The target is a cold-shock DNA-binding protein from Actinomycetes. Its site combines a sheet bearing aromatic side chains, loops rich in charged residues, an acidic connecting segment and a largely hydrophobic helical region.

Target sequence: MVGTGRILRFDGVRGYGFIAPDAGGDDIFMHANDLQDEKHLFQPGTLVEFEAEESDRGPKASVVRLARRAQARPAPASPLASPSMANGRSDADDDDMCDVLTVGEFRHLLTETLIESVPTLTGGQISQIRQRLTSLAQARGWVESQ

The binder is a 65-residue miniprotein with a short strand and two helices.

Starting sequence: HRRRRGRRIRFSKFELALQLMPFYREAMRELKEIVGPGNVEALRQLREALREILFAIDYLERRGQ

Folding the sequences together gives this model.
Amino acid sequence: MVGTGRILRFDGVRGYGFIAPDAGGDDIFMHANDLQDEKHLFQPGTLVEFEAEESDRGPKASVVRLARRAQARPAPASPLASPSMANGRSDADDDDMCDVLTVGEFRHLLTETLIESVPTLTGGQISQIRQRLTSLAQARGWVESQ
Amino acid sequence: HRRRRGRRIRFSKFELALQLMPFYREAMRELKEIVGPGNVEALRQLREALREILFAIDYLERRGQ
Repeated sequence: MVGTGRILRFDGVRGYGFIAPDAGGDDIFMHANDLQDEKHLFQPGTLVEFEAEESDRGPKASVVRLARRAQARPAPASPLASPSMANGRSDADDDDMCDVLTVGEFRHLLTETLIESVPTLTGGQISQIRQRLTSLAQARGWVESQ
Repeated sequence: HRRRRGRRIRFSKFELALQLMPFYREAMRELKEIVGPGNVEALRQLREALREILFAIDYLERRGQ
């Protein structure tokens, strides 16, 4: 399937990001290896063309390129992009590996983010969200199991 | 900064990237059940928050020294 969309976020050091499809629906995952242009050109808001394919783990972009029309903002002004290049170059093995988060670290991140970003949530909703997302992350091995 | 020493060989960055999409999709399904599918504004804000959480997980890993 071929479509167009905009870059939501892209971490050039880690090599992954998300596309918001113009046609709507869920965000589409992309990997730097599937980019057809230089990574620094894929900034938040950049208009791209992509080919999406279904996989056992869900749809992902298999080819991503800059749209033939001009992108909305090609400037490297994203806060997510600025500091990671220096860190990535100095510790290549560390940058290639992720540590497992403790339950406390993950719950803290969730609580802080939800309170700041979605202030209309009730405390009960925040508690449910933390519980469900922690379980999902533990099942995938990102967060320490007990 | 943390009580637990990091374990650098749990996941490669490649493995984490492969897990982000299915986690995002499953998480959004759970969030819709919790806040109700008709709460469109909350779901929009939750989607943005979830993206921030996923990128923060990767960012916190680097800063968790």

Every structure described here, and every gain, loss or lack of change in binding, is a computational estimate rather than a measurement. Each round alters the baseline, the best design so far. Substituted residues always belong to the binder, and the partners they contact belong to the target.

## Round 1: Val35 to His

Val35, in the first helix, lightly brushes the target's Leu121 and Gln125. With histidine here, the binder is predicted to hold the target less firmly, and valine stays. The variant has no reliable pose, but a larger, polar ring may fit poorly beside the leucine.

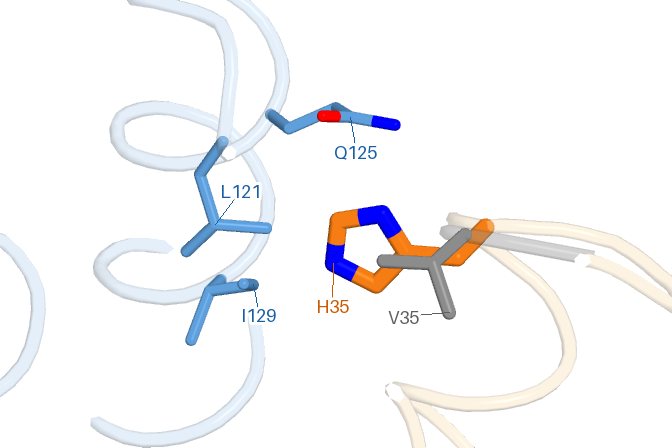
Val35 to His, laid onto the earlier pose, with the old side chain gray, the new one orange and target Leu121, Gln125 and Ile129 blue. In every panel, a dashed line is a polar contact in that particular model; some don't hold up in repeat predictions, and the text doesn't count them.

## Round 2: Phe14 to Gln

Phe14, early in the first helix, grazes the target's His31. Evaluated with glutamine, the binder is expected to bind about as strongly as the baseline, which is retained. Gln14 makes the same marginal contact, suggesting that the aromatic ring adds little.

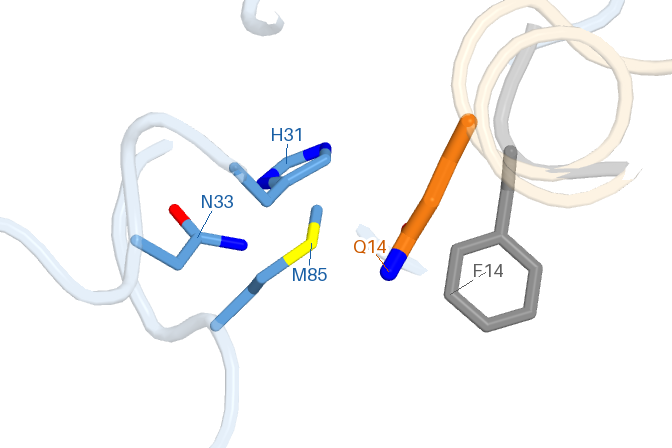
Phe14 to Gln, with target His31, Asn33 and Met85.

## Round 3: Leu18 to Glu and Leu60 to Ile

Leu18 in the first helix rests against the target's Arg57, and Leu60 in the second against Leu109. If both substitutions are introduced, the prediction is essentially no change, so neither is kept. Glu18 forms a salt bridge with Lys60, while Ile60 has no steady partner. A gain and a loss may cancel, or both may be small.

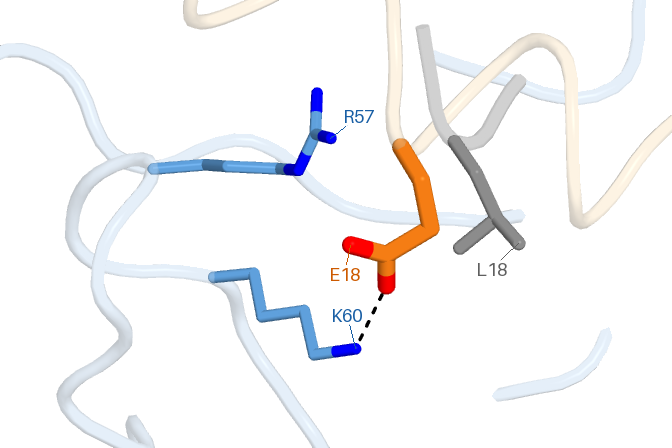
Leu18 to Glu, with target Arg57 and Lys60.

## Round 4: Phe23 to His

Phe23, midway along the first helix, nestles among the target's Leu133, Leu136, Ala137, Arg140 and Trp142. With histidine, the modelled grip is weaker, and the baseline stands. No dependable pose emerges, but the smaller, more polar ring probably suits this mostly hydrophobic pocket less well.

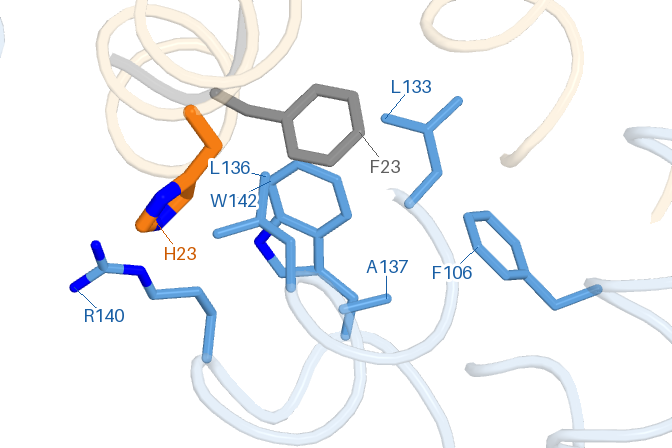
Phe23 to His, with target Phe106, Leu133, Leu136, Ala137, Arg140 and Trp142.

## Round 5: Pro22 to Glu

Pro22 lies within the first helix, against the target's Arg57 and Arg140. The glutamate variant is predicted to bind more strongly and becomes the baseline.

Glu22 forms a salt bridge with Arg140. The binder's strand region also changes its backbone hydrogen bonds: Arg7 and Ile9 pair with the target's Val100 and Cys98, while Phe11 and Lys13 lose their bonds to Cys98 and Asp96. A negative charge plausibly suits the two arginines, and removing proline restores a backbone amide hydrogen that may steady the helix.

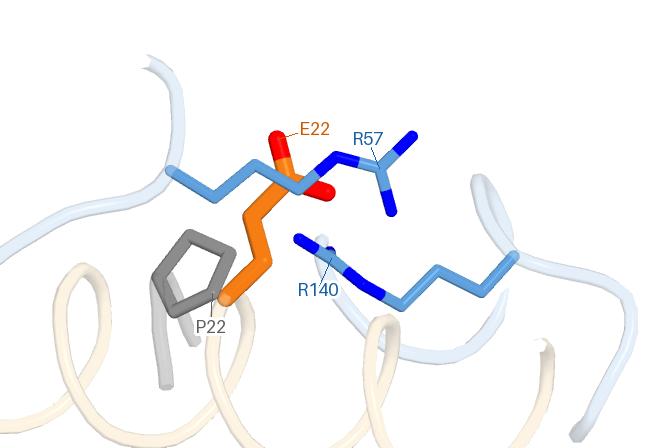
Pro22 to Glu, with target Arg57 and Arg140.

## Round 6: Arg47 to Tyr and Asp58 to Ala

In the second helix, Arg47 makes a salt bridge with the target's Asp26 and a hydrogen bond to the Gly25 backbone. Asp58 pairs with Arg14 and hydrogen-bonds to Tyr16. If both are replaced, the computed verdict is impaired binding, and the pair is dropped.

Tyr47 finds no lasting contact, and Ala58 merely touches Tyr16. Losing the charge pairs is the likely cost, although the share of each is unknown.

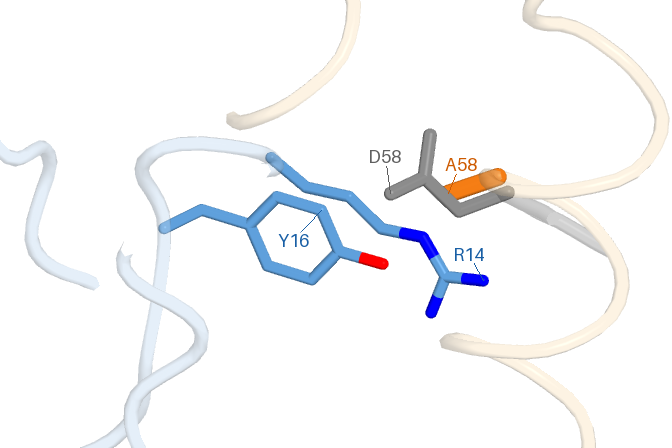
Asp58 to Ala, with target Arg14 and Tyr16.

## Round 7: Arg7 to Ile and Ala27 to Phe

Arg7, just before the strand, shares a backbone hydrogen bond with the target's Val100. Ala27, in the first helix, just reaches Leu133 and Leu136. With both substitutions, the binder is predicted to hold far less firmly, and neither is kept. The pose is uncertain. Phenylalanine may crowd the two leucines, but an effect of Ile7 cannot be excluded.

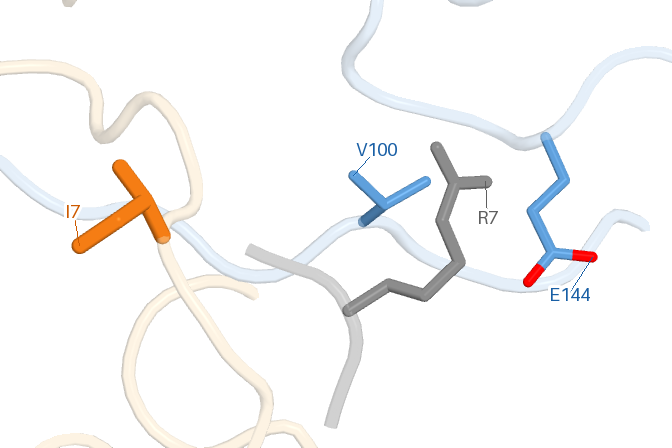
Arg7 to Ile, laid onto the earlier pose, with target Val100 and Glu144.

## Round 8: Phe23 to Asp

Phe23 still occupies the pocket that includes the target's Leu133, Leu136 and Trp142. Evaluated with aspartate, the binder is expected to bind far more weakly, so phenylalanine remains. No trustworthy pose is available. Burying a charge among nonpolar groups is costly, which could explain why aspartate fares so poorly even with the target's Arg140 nearby.

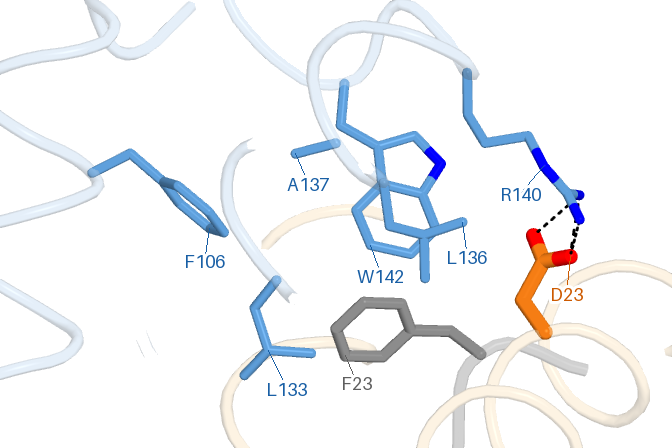
Phe23 to Asp, with target Phe106, Leu133, Leu136, Ala137, Arg140 and Trp142.

## Round 9: Ile34 to Thr and Arg47 to Leu

Ile34, late in the first helix, lies against the target's Gln125, Gln128 and Ile129, while Arg47 engages Gly25 and Asp26. If both substitutions are made, predicted binding is severely impaired, and the baseline stands. The variant cannot be placed reliably. Reduced hydrophobic packing, a lost salt bridge or both could be responsible.

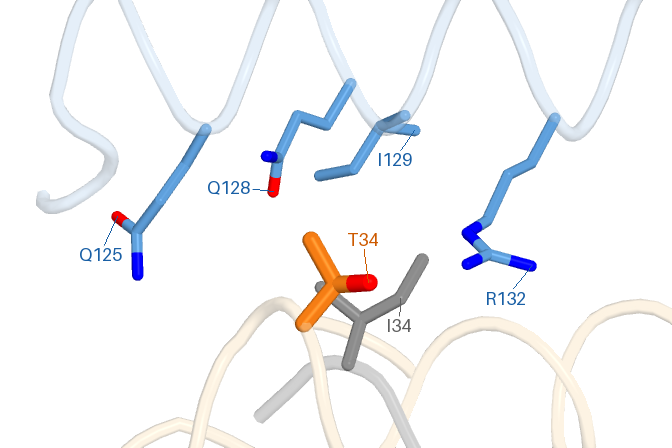
Ile34 to Thr, with target Gln125, Gln128, Ile129 and Arg132.

## Round 10: Leu16 to Ala and Arg25 to Lys

In the first helix, Leu16 leans on the target's Trp142, and Arg25 lies along Arg57, hydrogen-bonding to its backbone. With alanine and lysine, the modelled hold is weaker, and both are set aside.

Ala16 has no steady contact, Lys25 pairs with Asp26, and the binder's Gln19 loses its hydrogen bond to Trp142. The new salt bridge apparently fails to repay these losses, though neither substitution can be blamed alone.

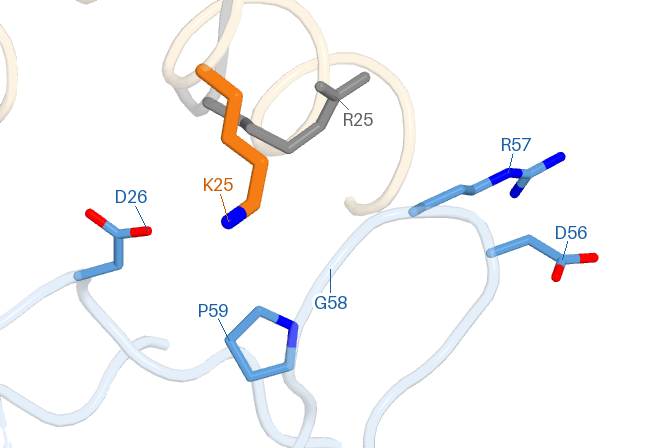
Arg25 to Lys, with target Asp26, Asp56, Arg57, Gly58 and Pro59.

## Round 11: Glu30 to Val

Glu30, in the first helix, forms a salt bridge with the target's Arg132. The valine variant is computed to bind about as strongly as the baseline and is not adopted. Val30 touches both Arg132 and Leu133, so nonpolar contact may compensate for the missing charge pair.

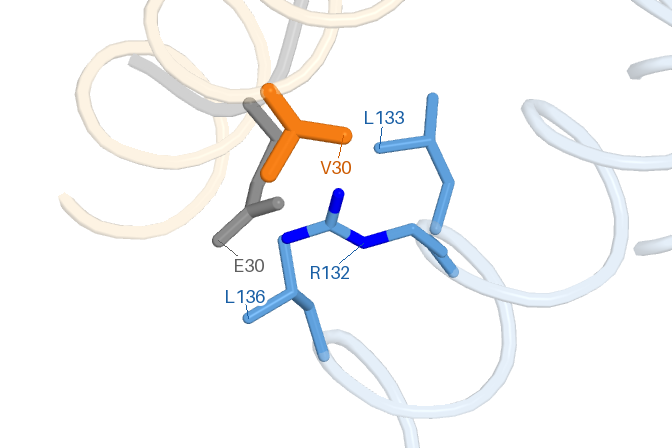
Glu30 to Val, with target Arg132, Leu133 and Leu136.

## Round 12: Gln19 to Ser and Phe23 to Trp

Gln19 touches the target's Arg140 and hydrogen-bonds to Trp142, one helical turn from Phe23 in its pocket. If serine and tryptophan are introduced, the expected result is little change in binding, and the baseline stays.

The pose shifts. Ser19 keeps the hydrogen bond, while Trp23 retains most pocket contacts, reaches Phe106 and hydrogen-bonds to the Leu133 backbone. The pocket seems to accept a larger aromatic ring, at least alongside serine.

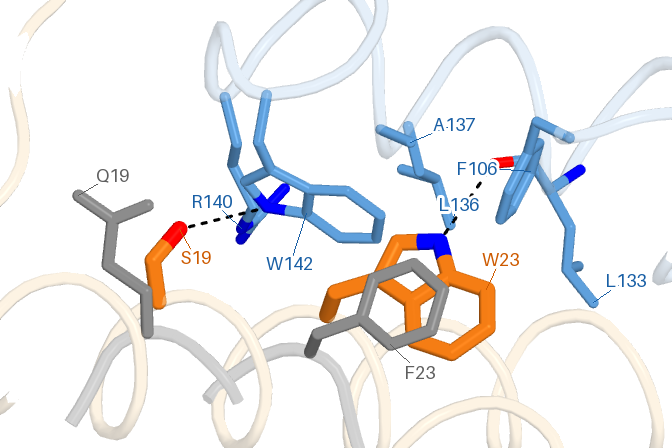
Phe23 to Trp and Gln19 to Ser, with target Phe106, Leu133, Leu136, Ala137, Arg140 and Trp142.

## Round 13: Phe11 to Ile and Glu61 to Met

Phe11, in the loop after the strand, and Glu61, late in the second helix, both touch the target's Cys98 and Trp142. Their backbones bond to Asp96 and Asp99, respectively. With both substitutions, the binder is predicted to hold far more firmly, and this variant becomes the baseline.

Both backbone bonds persist. Ile11 rests on Cys98, and Met61 contacts Cys98, Leu101 and Trp142. Methionine plausibly suits this hydrophobic patch in an acidic segment better than a carboxylate does, but the gain can be assigned only to the pair.

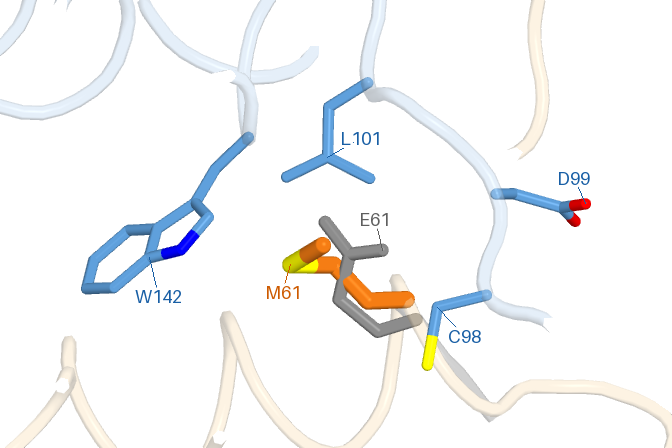
Glu61 to Met, with target Cys98, Asp99, Leu101 and Trp142.

## Round 14: Arg8 to Gln and Glu52 to Ser

Arg8, on the strand, touches the target's Met97, hydrogen-bonds to its backbone and forms a salt bridge with Asp99. Glu52, in the second helix, skims Arg9, Thr113 and Ser117. Evaluated together, the substitutions leave predicted binding about level, and neither is kept. Gln8 touches Met97 and Cys98 and hydrogen-bonds to Asp99, perhaps standing in for arginine, while Ser52 remains peripheral.

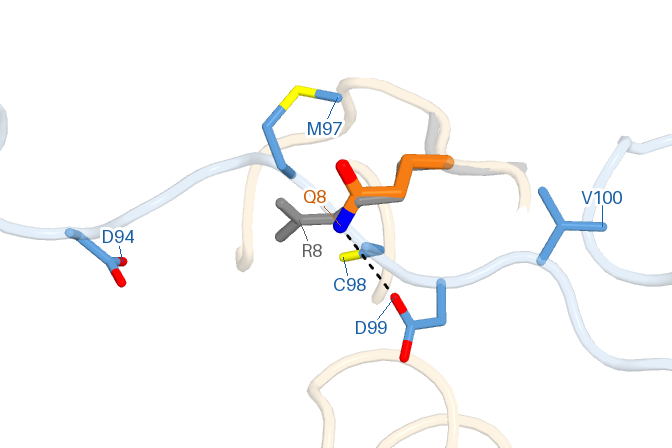
Arg8 to Gln, with target Asp94, Met97, Cys98, Asp99 and Val100.

## Round 15: Arg8 to Gly

This substitution removes the side chain that meets the target's Met97 and Asp99. If glycine is introduced, the computed verdict is no appreciable change, and arginine stays. Gly8 makes only glancing contacts, while the binder's Arg10 gains one with Asp96. The side chain at position 8 appears dispensable despite its salt bridge.

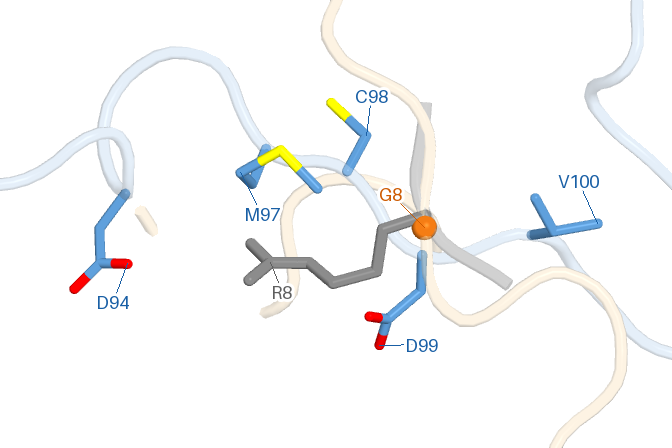
Arg8 to Gly, with target Asp94, Met97, Cys98, Asp99 and Val100.

## Round 16: Arg3 to Leu and Glu22 to Asp

Arg3, in the opening loop, has no steady partner, and Glu22 in this baseline pairs with the target's Arg57. With leucine and aspartate, the binder is expected to hold about as firmly, leaving the baseline unchanged. Leu3 remains unengaged, while Asp22 touches Arg57 and forms a salt bridge with Arg140. Either acid seems to serve between these arginines.

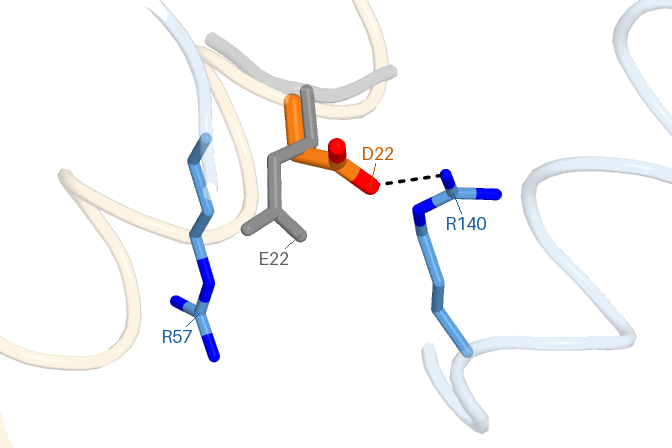
Glu22 to Asp, with target Arg57 and Arg140.

## Round 17: Ala17 to Phe

Ala17, in the first helix, sits against Tyr16 and Phe29 of the target's sheet. The phenylalanine variant is predicted to bind far more strongly and becomes the baseline.

Phe17 keeps both contacts and extends to Met30, His31 and Lys60. Nearby, the binder's Met21 gains contact with Gly58 and Pro59. The ring probably covers an aromatic surface that a methyl group leaves largely unused.

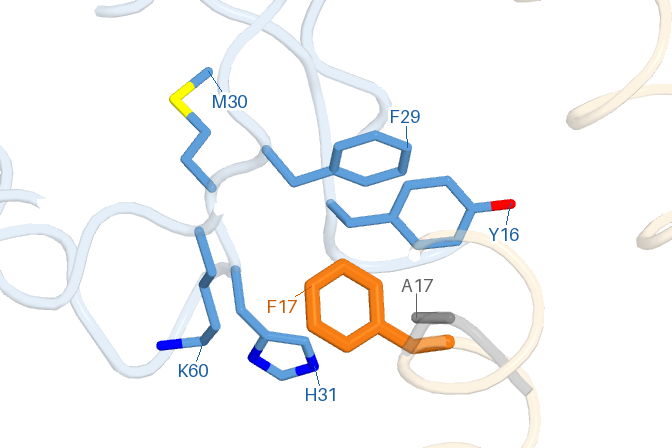
Ala17 to Phe, with target Tyr16, Phe29, Met30, His31 and Lys60.

## What the predictions favor

The best design carries Phe11 to Ile, Ala17 to Phe, Pro22 to Glu and Glu61 to Met, and its predicted binding is far better than that of the start.

Final sequence: HRRRRGRRIRISKFELFLQLMEFYREAMRELKEIVGPGNVEALRQLREALREILFAIDYLMRRGQ

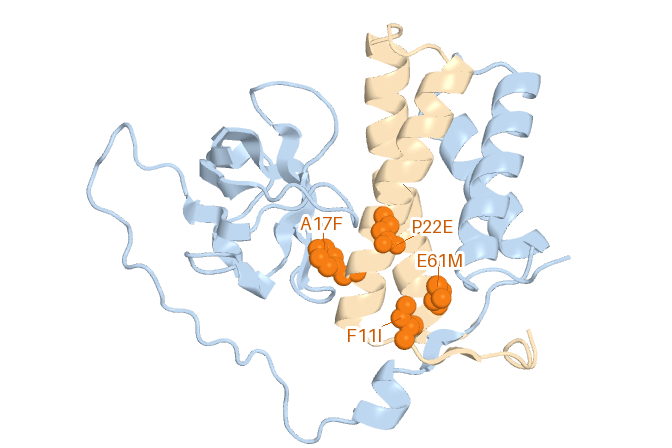
The final complex, with the target pale blue, the binder pale orange and side chains that differ from the start as orange spheres.

The predictions favor large aromatic side chains at two binder positions: 17, on the target's sheet, and 23, in its helical pocket. They favor an acid at 22, beside the target's Arg57 and Arg140, and the combination of Ile11 and Met61 around the target's Cys98. Backbone pairing along that segment appears to need no particular side chain at binder position 8, and positions 14 and 30 also tolerate the changes tried.

The binder's hydrophobic Leu16 and Ile34, small Ala27 and charged Arg7, Arg25, Arg47 and Asp58 are prudent to retain, although the evidence comes only from paired substitutions. The clearest things to avoid are proline at 22, histidine in place of Val35, and a small polar or acidic side chain at 23.